The starting design is a nanobody against bacterial large ribosomal subunit protein uL22, seated on a mostly helical, largely hydrophobic patch.

Target: MQARAYVRGITMSPRKMRVVANLVRGKSVEAAVGMLDLMPKKAAGLISKAIKSAAANAEDKSGGDASVEDLRIHTIAVDGGPIAKRWMPRSMGRANRVNHRTSHLTVVVTDEA

Starting design: DVQLVESGGGLVQAGGSLRLSCAASGFIESADFEYWGRQAPGKGREWVSGISVSSGYTAYAKSVKGRFTISRDNAKNTLYLQMNNLKPEDTALYYCARVDLFSDGLVYWGQGTQVTVSS

Computed backbone of the complex, before any changes:
């Protein structure tokens, strides 16, 4: 059985997200959340919340039979989202282009090997 | 470069205690967190406990919470795992790890120390 959480429009670059995602790929949900809680990074908090959401979806899908202790991360993927470009009119005589990279995060958990 | 060496393993009867040490050497001004894992014969690696270097926040696997205590001596750059009320299912090779997020999440591992709990 598999369950998914998908988080769109994260205002953080995919590179920053992937550094953290790679550390927890393939680990049990318990290990991943435990490790992420140790990290003082916004990416860790976001990924931890997504893992917990996927685990809650697994519990709902199984009718309460799935235990978080039996779940592992099957997939964790970070995709690039739209780049938000802003023009800030300023008295300085130049336009500053600010590239706001975004990310989409997909987490799939499973109770199967 | 960081070198991690575990010690303190051995044979102990169920209900007994052991204290594991993990000495870290080399230049590290900042590490993000350290943890203990274990691997029982014929099984995959299991995360046991971790500690944040900067905040001292600790986390434990459910199977060891209340029995194991992780701690760190910053002056000696040494990680400890106090293991109380040991059970035969705690038998495993115990290893420490250090994670450096500034080096793209590089993980340093020790070779491990054997803990064997007899019933």
């Amino acid at each position: 059985m598999q369950a998914r959480a998908y988080v769109r429009g994260i205002t953080m670059s995919p590179r920053k997200m992937r550094v953290v995602a790679n550390l927890v790929r393939g680990k049990s949900v318990e290990a991943a959340v435990g490790m992420l809680d140790l990290m003082p990074k916004k990416a860790a908090g976001l990924i931890s919340k997504a893992i917990k959401s996927a685990a809650a979806n697994a519990e709902d899908k199984s009718g309460g039979d799935a235990s978080v202790e039996d779940l592992r991360i099957h997939t964790i993927a970070v995709d690039g989202g739209p780049i938000a470009k802003r023009w800030m009119p300023r008295s300085m005589g130049r336009a500053n282009r600010v590239n706001h990279r975004t990310s989409h995060l997909t987490v799939v958990v499973t109770d199967e090997a | 470069d960081v070198q991690l060496v575990e010690s303190g393993g051995g044979l102990v009867q169920a209900g007994g205690s052991l204290r594991l040490s993990c000495a870290a050497s080399g230049f590290i001004e900042s590490a993000d967190f350290e943890y203990w894992g274990r691997q029982a014969p014929g099984k995959g690696r299991e995360w046991v406990s971790g500690i944040s270097v900067s905040s001292g926040y600790t986390a434990y696997a459910k199977s060891v919470k209340g029995r194991f205590t992780i701690s760190r001596d910053n002056a000696k750059n040494t990680l400890y795992l106090q293991m109380n009320n040991l059970k035969p299912e705690d038998t495993a090779l115990y290893y420490c790890a250090r994670v450096d997020l500034f080096s793209d999440g590089l993980v340093y591992w020790g070779q491990g120390t054997q803990v064997t709990v007899s019933s």

Numbering is sequential along each chain, not by an antibody scheme. Binder F33, Y35 and framework W47 gather around target M35, while CDR2 covers target G34 and L38 and CDR3 reaches target L23, M39 and K41. All structures and binding effects here are computed rather than measured.

## Mutant 1: positions 35 and 101

Y35→I in CDR1 with L101→K in CDR3 is predicted to diminish binding sharply. Y35 originally rests on target M35, and L101 on target M39 and K41. The mutant has no reliable pose; lost aromatic packing or repulsion from K41 could contribute.

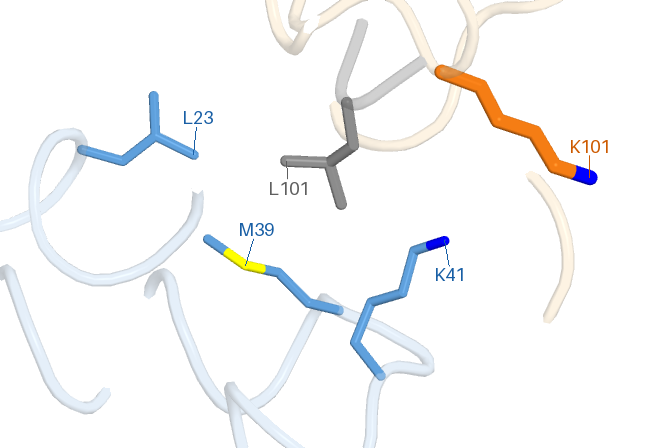
L101→K overlaid on the earlier pose near target L23, M39 and K41, with the old side chain gray, the new orange and target residues blue. In every panel, a dashed line is a polar contact in that particular model; a bond that most other predictions lack is treated as absent in the text.

## Mutant 2: CDR2 and CDR3

With G50→R, A59→P, L101→Y and D104→Y, predicted binding is greatly reduced. No dependable complex emerges. Arginine may crowd target L38, and proline may distort the strand lying against target G34, but neither is tested alone.

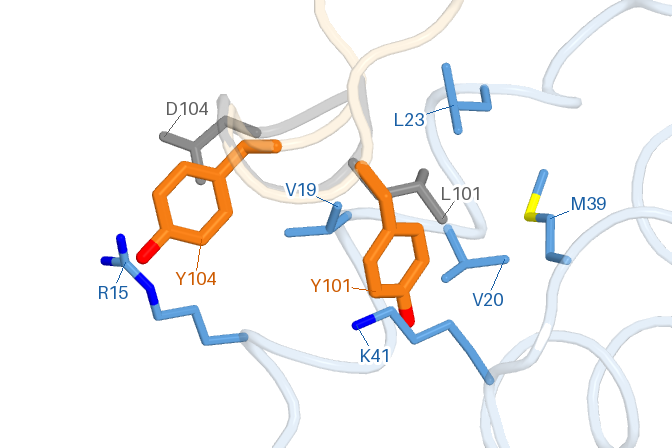
L101→Y and D104→Y overlaid on the earlier pose near target R15, V19, M39 and K41.

## Mutant 3: all three loops

The predicted effect of E34→L, G50→K, S52→M and V107→Y is strongly negative. The first three positions originally graze target L38, and V107 grazes target L23. Added bulk may not fit, though the mutant's placement is too uncertain to tell.

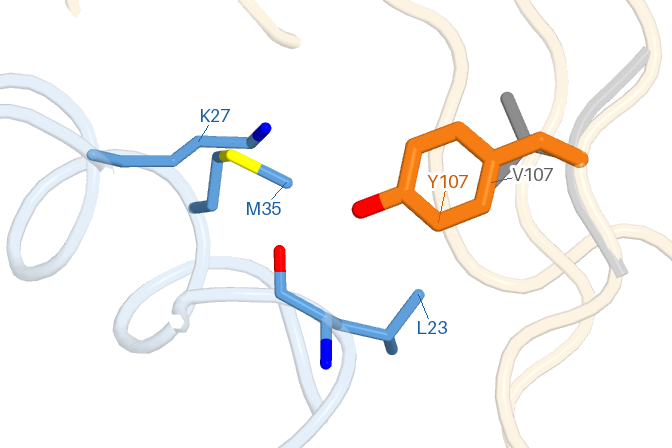
V107→Y overlaid on the earlier pose near target L23, K27 and M35.

## Mutant 4: CDR1 and CDR2

Combining D32→G, F33→L, I51→D and A59→V is expected to reduce affinity substantially. No convincing pose remains. Removing the ring that spans target M35, L38 and M39 could matter, as could charging the normally inward-facing binder position 51.

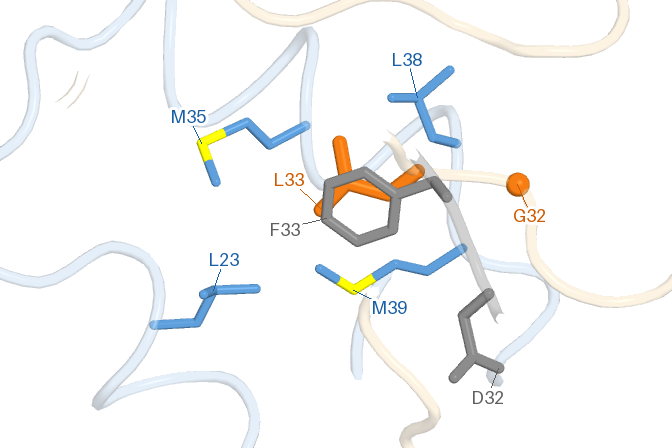
F33→L and D32→G with target L23, M35, L38 and M39.

## Mutant 5: position 57

Y57→K in CDR2 is predicted to boost binding. Tyrosine leans on target L38, whereas lysine hydrogen-bonds to the backbone of target D37, and binder A59 now meets L38. A flexible, positive donor plausibly suits this acidic edge. This mutant becomes the incumbent.

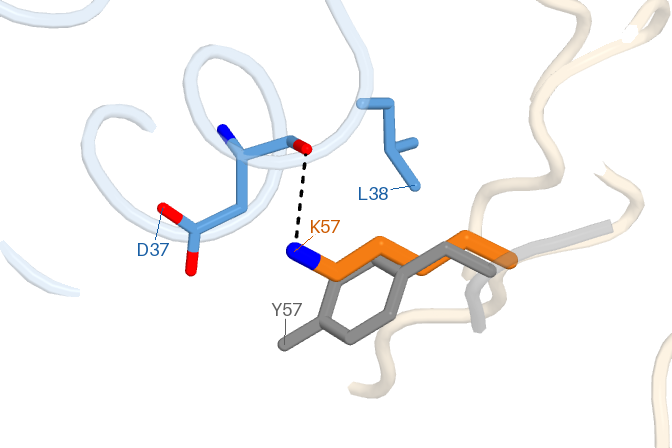
Y57→K with target D37 and L38.

## Mutant 6: position 59

A59→F in CDR2 greatly reduces predicted binding. Alanine nestles against target G34 and L38, while phenylalanine yields no trustworthy pose. Target G34 has no side chain and allows a close approach, which a large ring probably prevents.

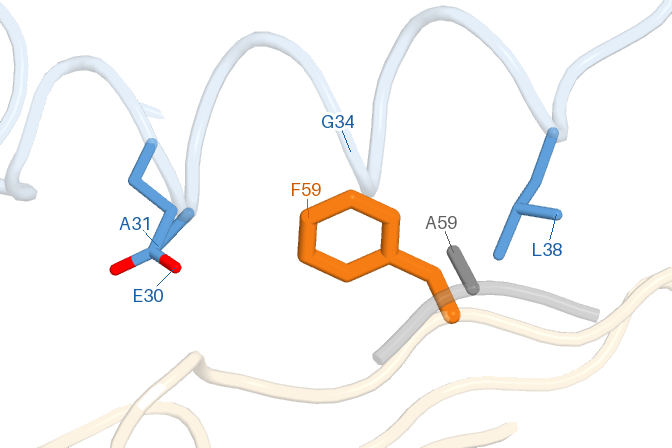
A59→F with target E30, A31, G34 and L38.

## Mutant 7: positions 100 and 103

D100→S with S103→G is expected to enhance affinity. Neither original CDR3 residue holds a lasting contact, and afterward G103 only brushes target V19. Contacts do not explain the gain; altered loop charge or flexibility might. Both swaps carry forward.

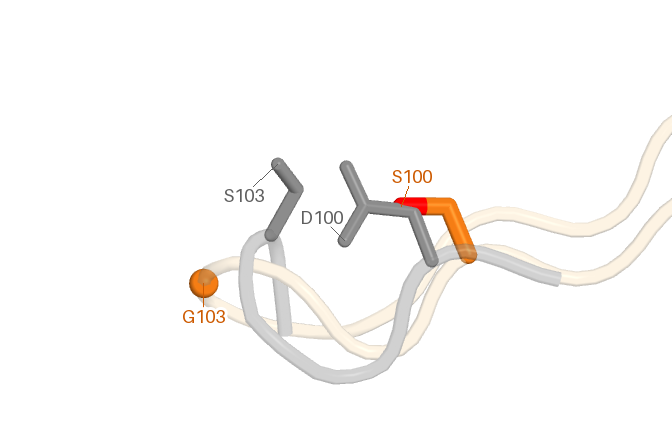
S103→G and D100→S, with no target residue close enough to draw.

## Mutant 8: a stretch of CDR3

Predicted binding is improved by F102→S, D104→Y, G105→L and L106→S. Where G105 merely skimmed target V19, leucine lies against target N22 and L23, plausibly extending the hydrophobic interface. Position 104 gives up a salt bridge to target R15, and neither new serine makes steady contact.

Elsewhere, binder F33 gains target L23, and binder S52 settles against target L38, hydrogen-bonding to its backbone. No single swap can be credited, and all four enter the incumbent.

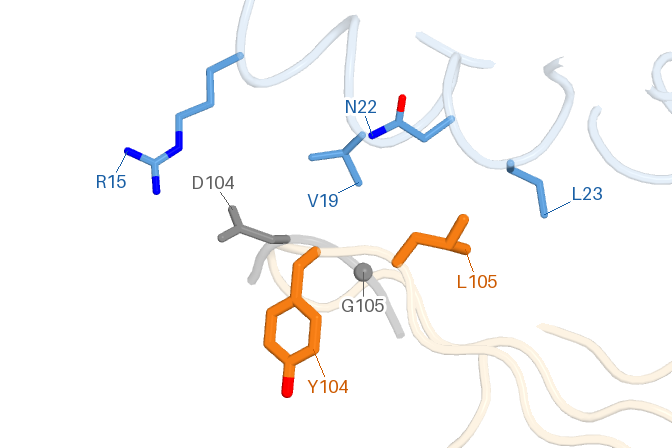
G105→L and D104→Y with target R15, V19, N22 and L23.

## Mutant 9: positions 33 and 104

F33→Y with Y104→R has a strongly negative predicted effect. Position 33 loses target L23, and binder K57 releases target D37, while position 104 still only grazes target V19. A hydroxyl may suit the nonpolar patch poorly, although the arginine could also contribute.

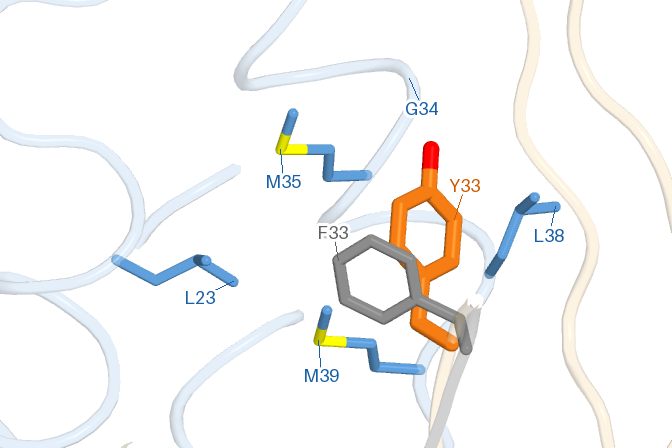
F33→Y with target L23, M35, L38 and M39.

## Mutant 10: position 99

V99→L in CDR3 is predicted to diminish binding markedly. Leucine engages target L23 more fully than valine, but binder F33 loses target M35 and binder S52 loses target L38. The extra carbon seems to displace more useful contacts.

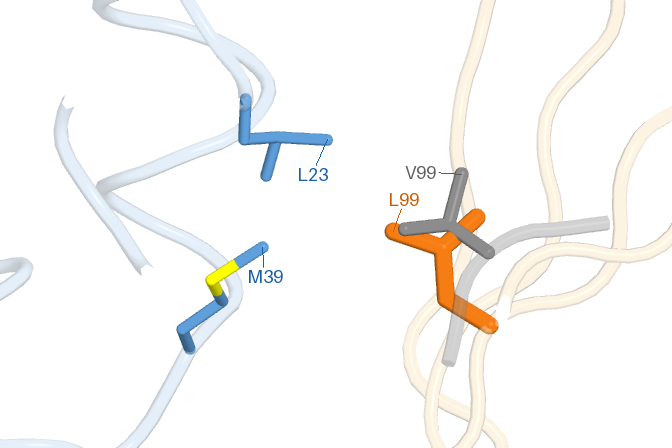
V99→L with target L23 and M39.

## Mutant 11: rings across the loops

Together, F33→T, T58→F, Y104→I and L105→F greatly reduce predicted binding. Threonine keeps target L38 and M39 but appears too short for L23 and M35. Position 105 moves from target N22 and L23 to V19 and V20, and CDR2 loses contacts, including the S52 hydrogen bond.

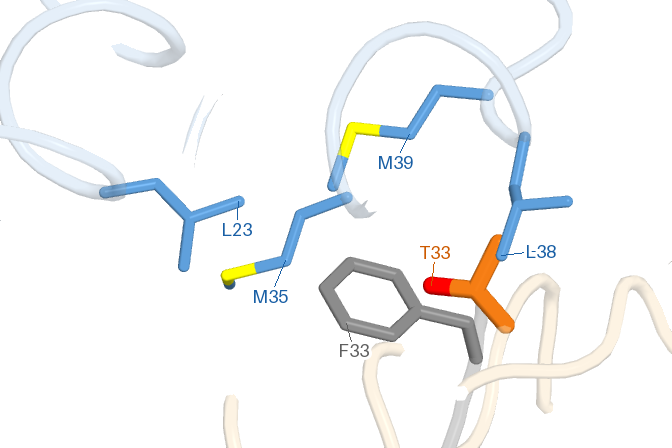
F33→T with target L23, M35, L38 and M39.

## Mutant 12: CDR1 and CDR3

F33→R, Y35→N, Y104→S and L105→K are expected to reduce affinity severely. The mutant cannot be placed reliably. Charged and polar groups replace side chains covering target L23, M35, L38 and M39, where they would probably be costly to bury.

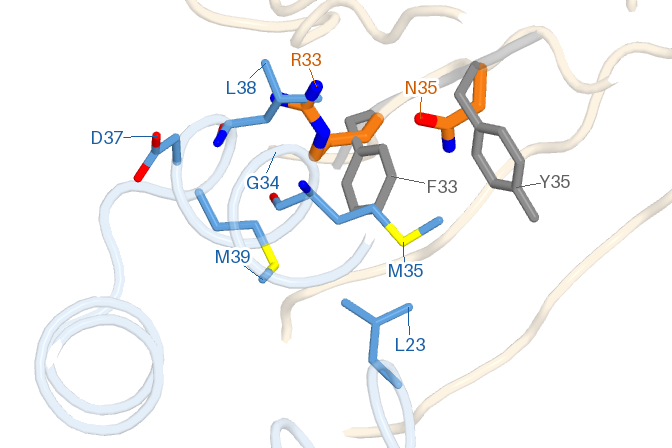
F33→R and Y35→N overlaid on the earlier pose near target L23, M35, L38 and M39.

## Mutant 13: positions 59 and 105

For A59→L with L105→F, the predicted effect is strongly negative. No credible pose results. Both swaps enlarge residues already touching the target, and crowding at target G34 and L38 would fit the result for A59→F.

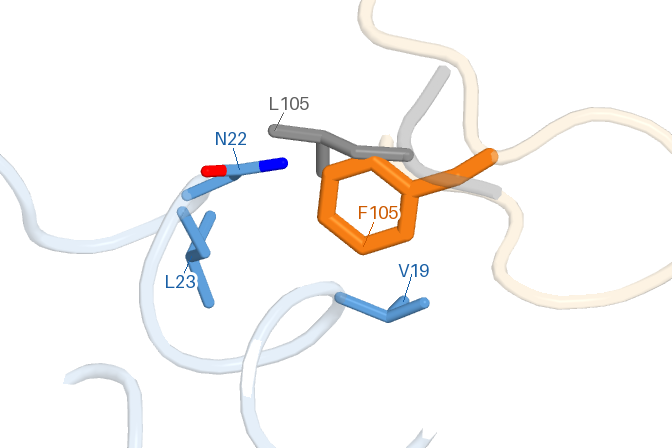
L105→F overlaid on the earlier pose near target V19, N22 and L23.

## Mutant 14: position 99 again

With V99→W, predicted binding is sharply reduced. Tryptophan reaches target L23 and M35, but binder S52 loses target L38 and binder K57 shifts its packing from target D37 to L38. As with leucine, extra bulk appears to unsettle CDR2.

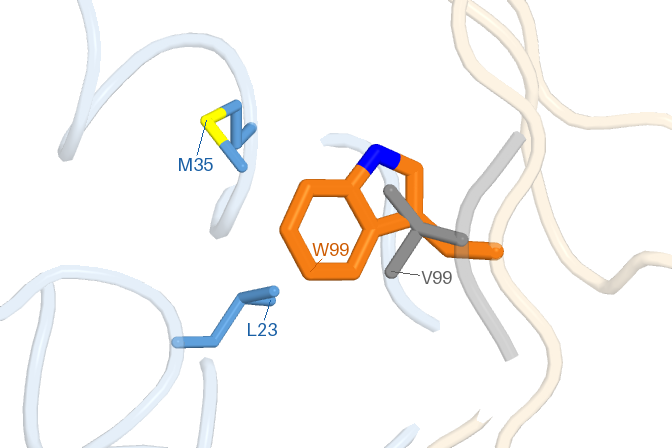
V99→W with target L23 and M35.

## Mutant 15: rings and charges

F33→W, G50→D, S52→R and L101→F are predicted to diminish binding greatly. The pose becomes uncertain. All four add bulk around target L38 and M39, and arginine probably cannot reproduce serine's short reach to the L38 backbone.

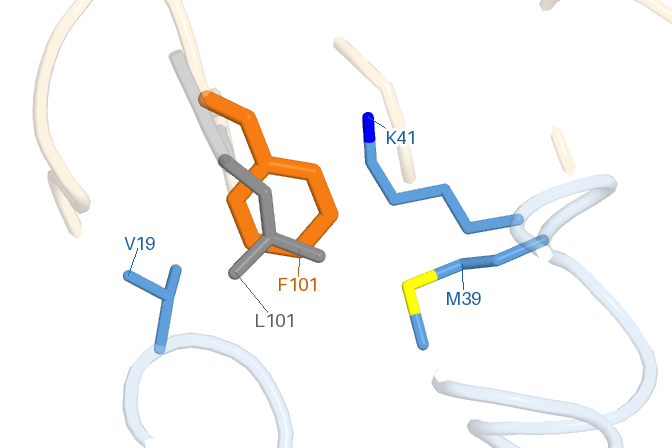
L101→F overlaid on the earlier pose near target V19, M39 and K41.

## Mutant 16: position 103

G103→S leaves predicted binding essentially unchanged. Serine only skims target R15 and V19; binder L101 trades target K41 for V20, and binder K57 loses its packing against target D37. This hints that D100→S mattered more in mutant 7, though CDR3 has since changed. The incumbent keeps glycine.

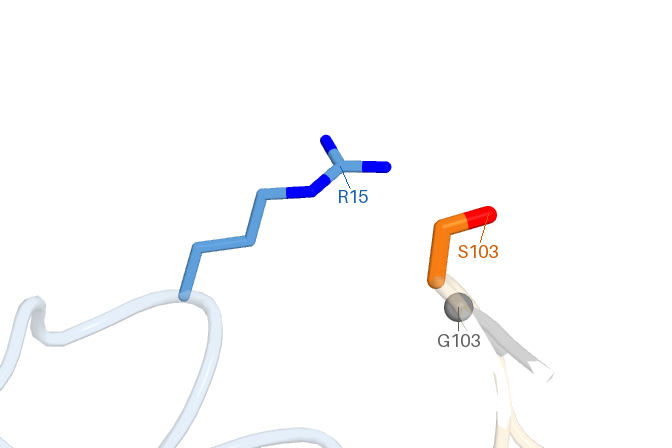
G103→S with target R15.

## Mutant 17: positions 50 and 59

G50→S with A59→F is expected to reduce affinity substantially. The binder shifts, setting F59 against target E30, A31 and G34 and moving position 50 away from target L38. Binder S52 and K57 both lose their hydrogen bonds, again suggesting too little room at position 59.

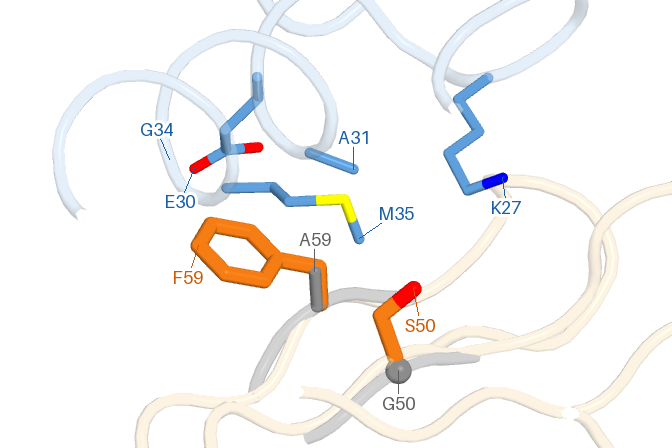
A59→F and G50→S near target K27, E30, A31, G34 and M35, with the old binder overlaid on the new pose.

## The resulting design

Mutant 8 is the overall best, with predicted binding greatly improved over the start. It carries Y57→K, D100→S, F102→S, S103→G, D104→Y, G105→L and L106→S.

Final design: DVQLVESGGGLVQAGGSLRLSCAASGFIESADFEYWGRQAPGKGREWVSGISVSSGKTAYAKSVKGRFTISRDNAKNTLYLQMNNLKPEDTALYYCARVSLSGYLSVYWGQGTQVTVSS

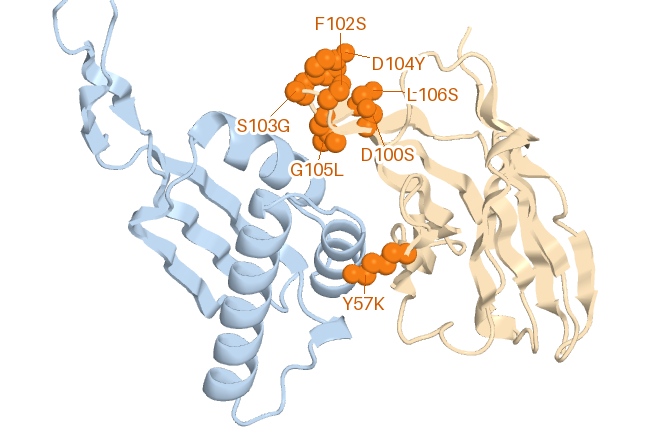
The final complex, with the target pale blue, the binder pale orange and side chains that differ from the start as orange spheres.

The predictions favor a hydrophobic center: binder F33 across target L23, M35, L38 and M39, supported by aromatic Y35 and W47. Binder L101 extends it toward target V19 and K41, and binder L105 toward target N22. Around it they favor polar anchors: binder S52 and K57 bonding to the target backbone at L38 and D37, and framework K62 pairing with target E69.

They also favor keeping binder A59 and V99 small, and probably G50, which changes only alongside other swaps. Position 103 accepts glycine or serine. The predictions argue against bulk at 59 or 99, even when it adds local contacts, and, on evidence from combined swaps only, against replacing F33 or putting charge at 101 or 105.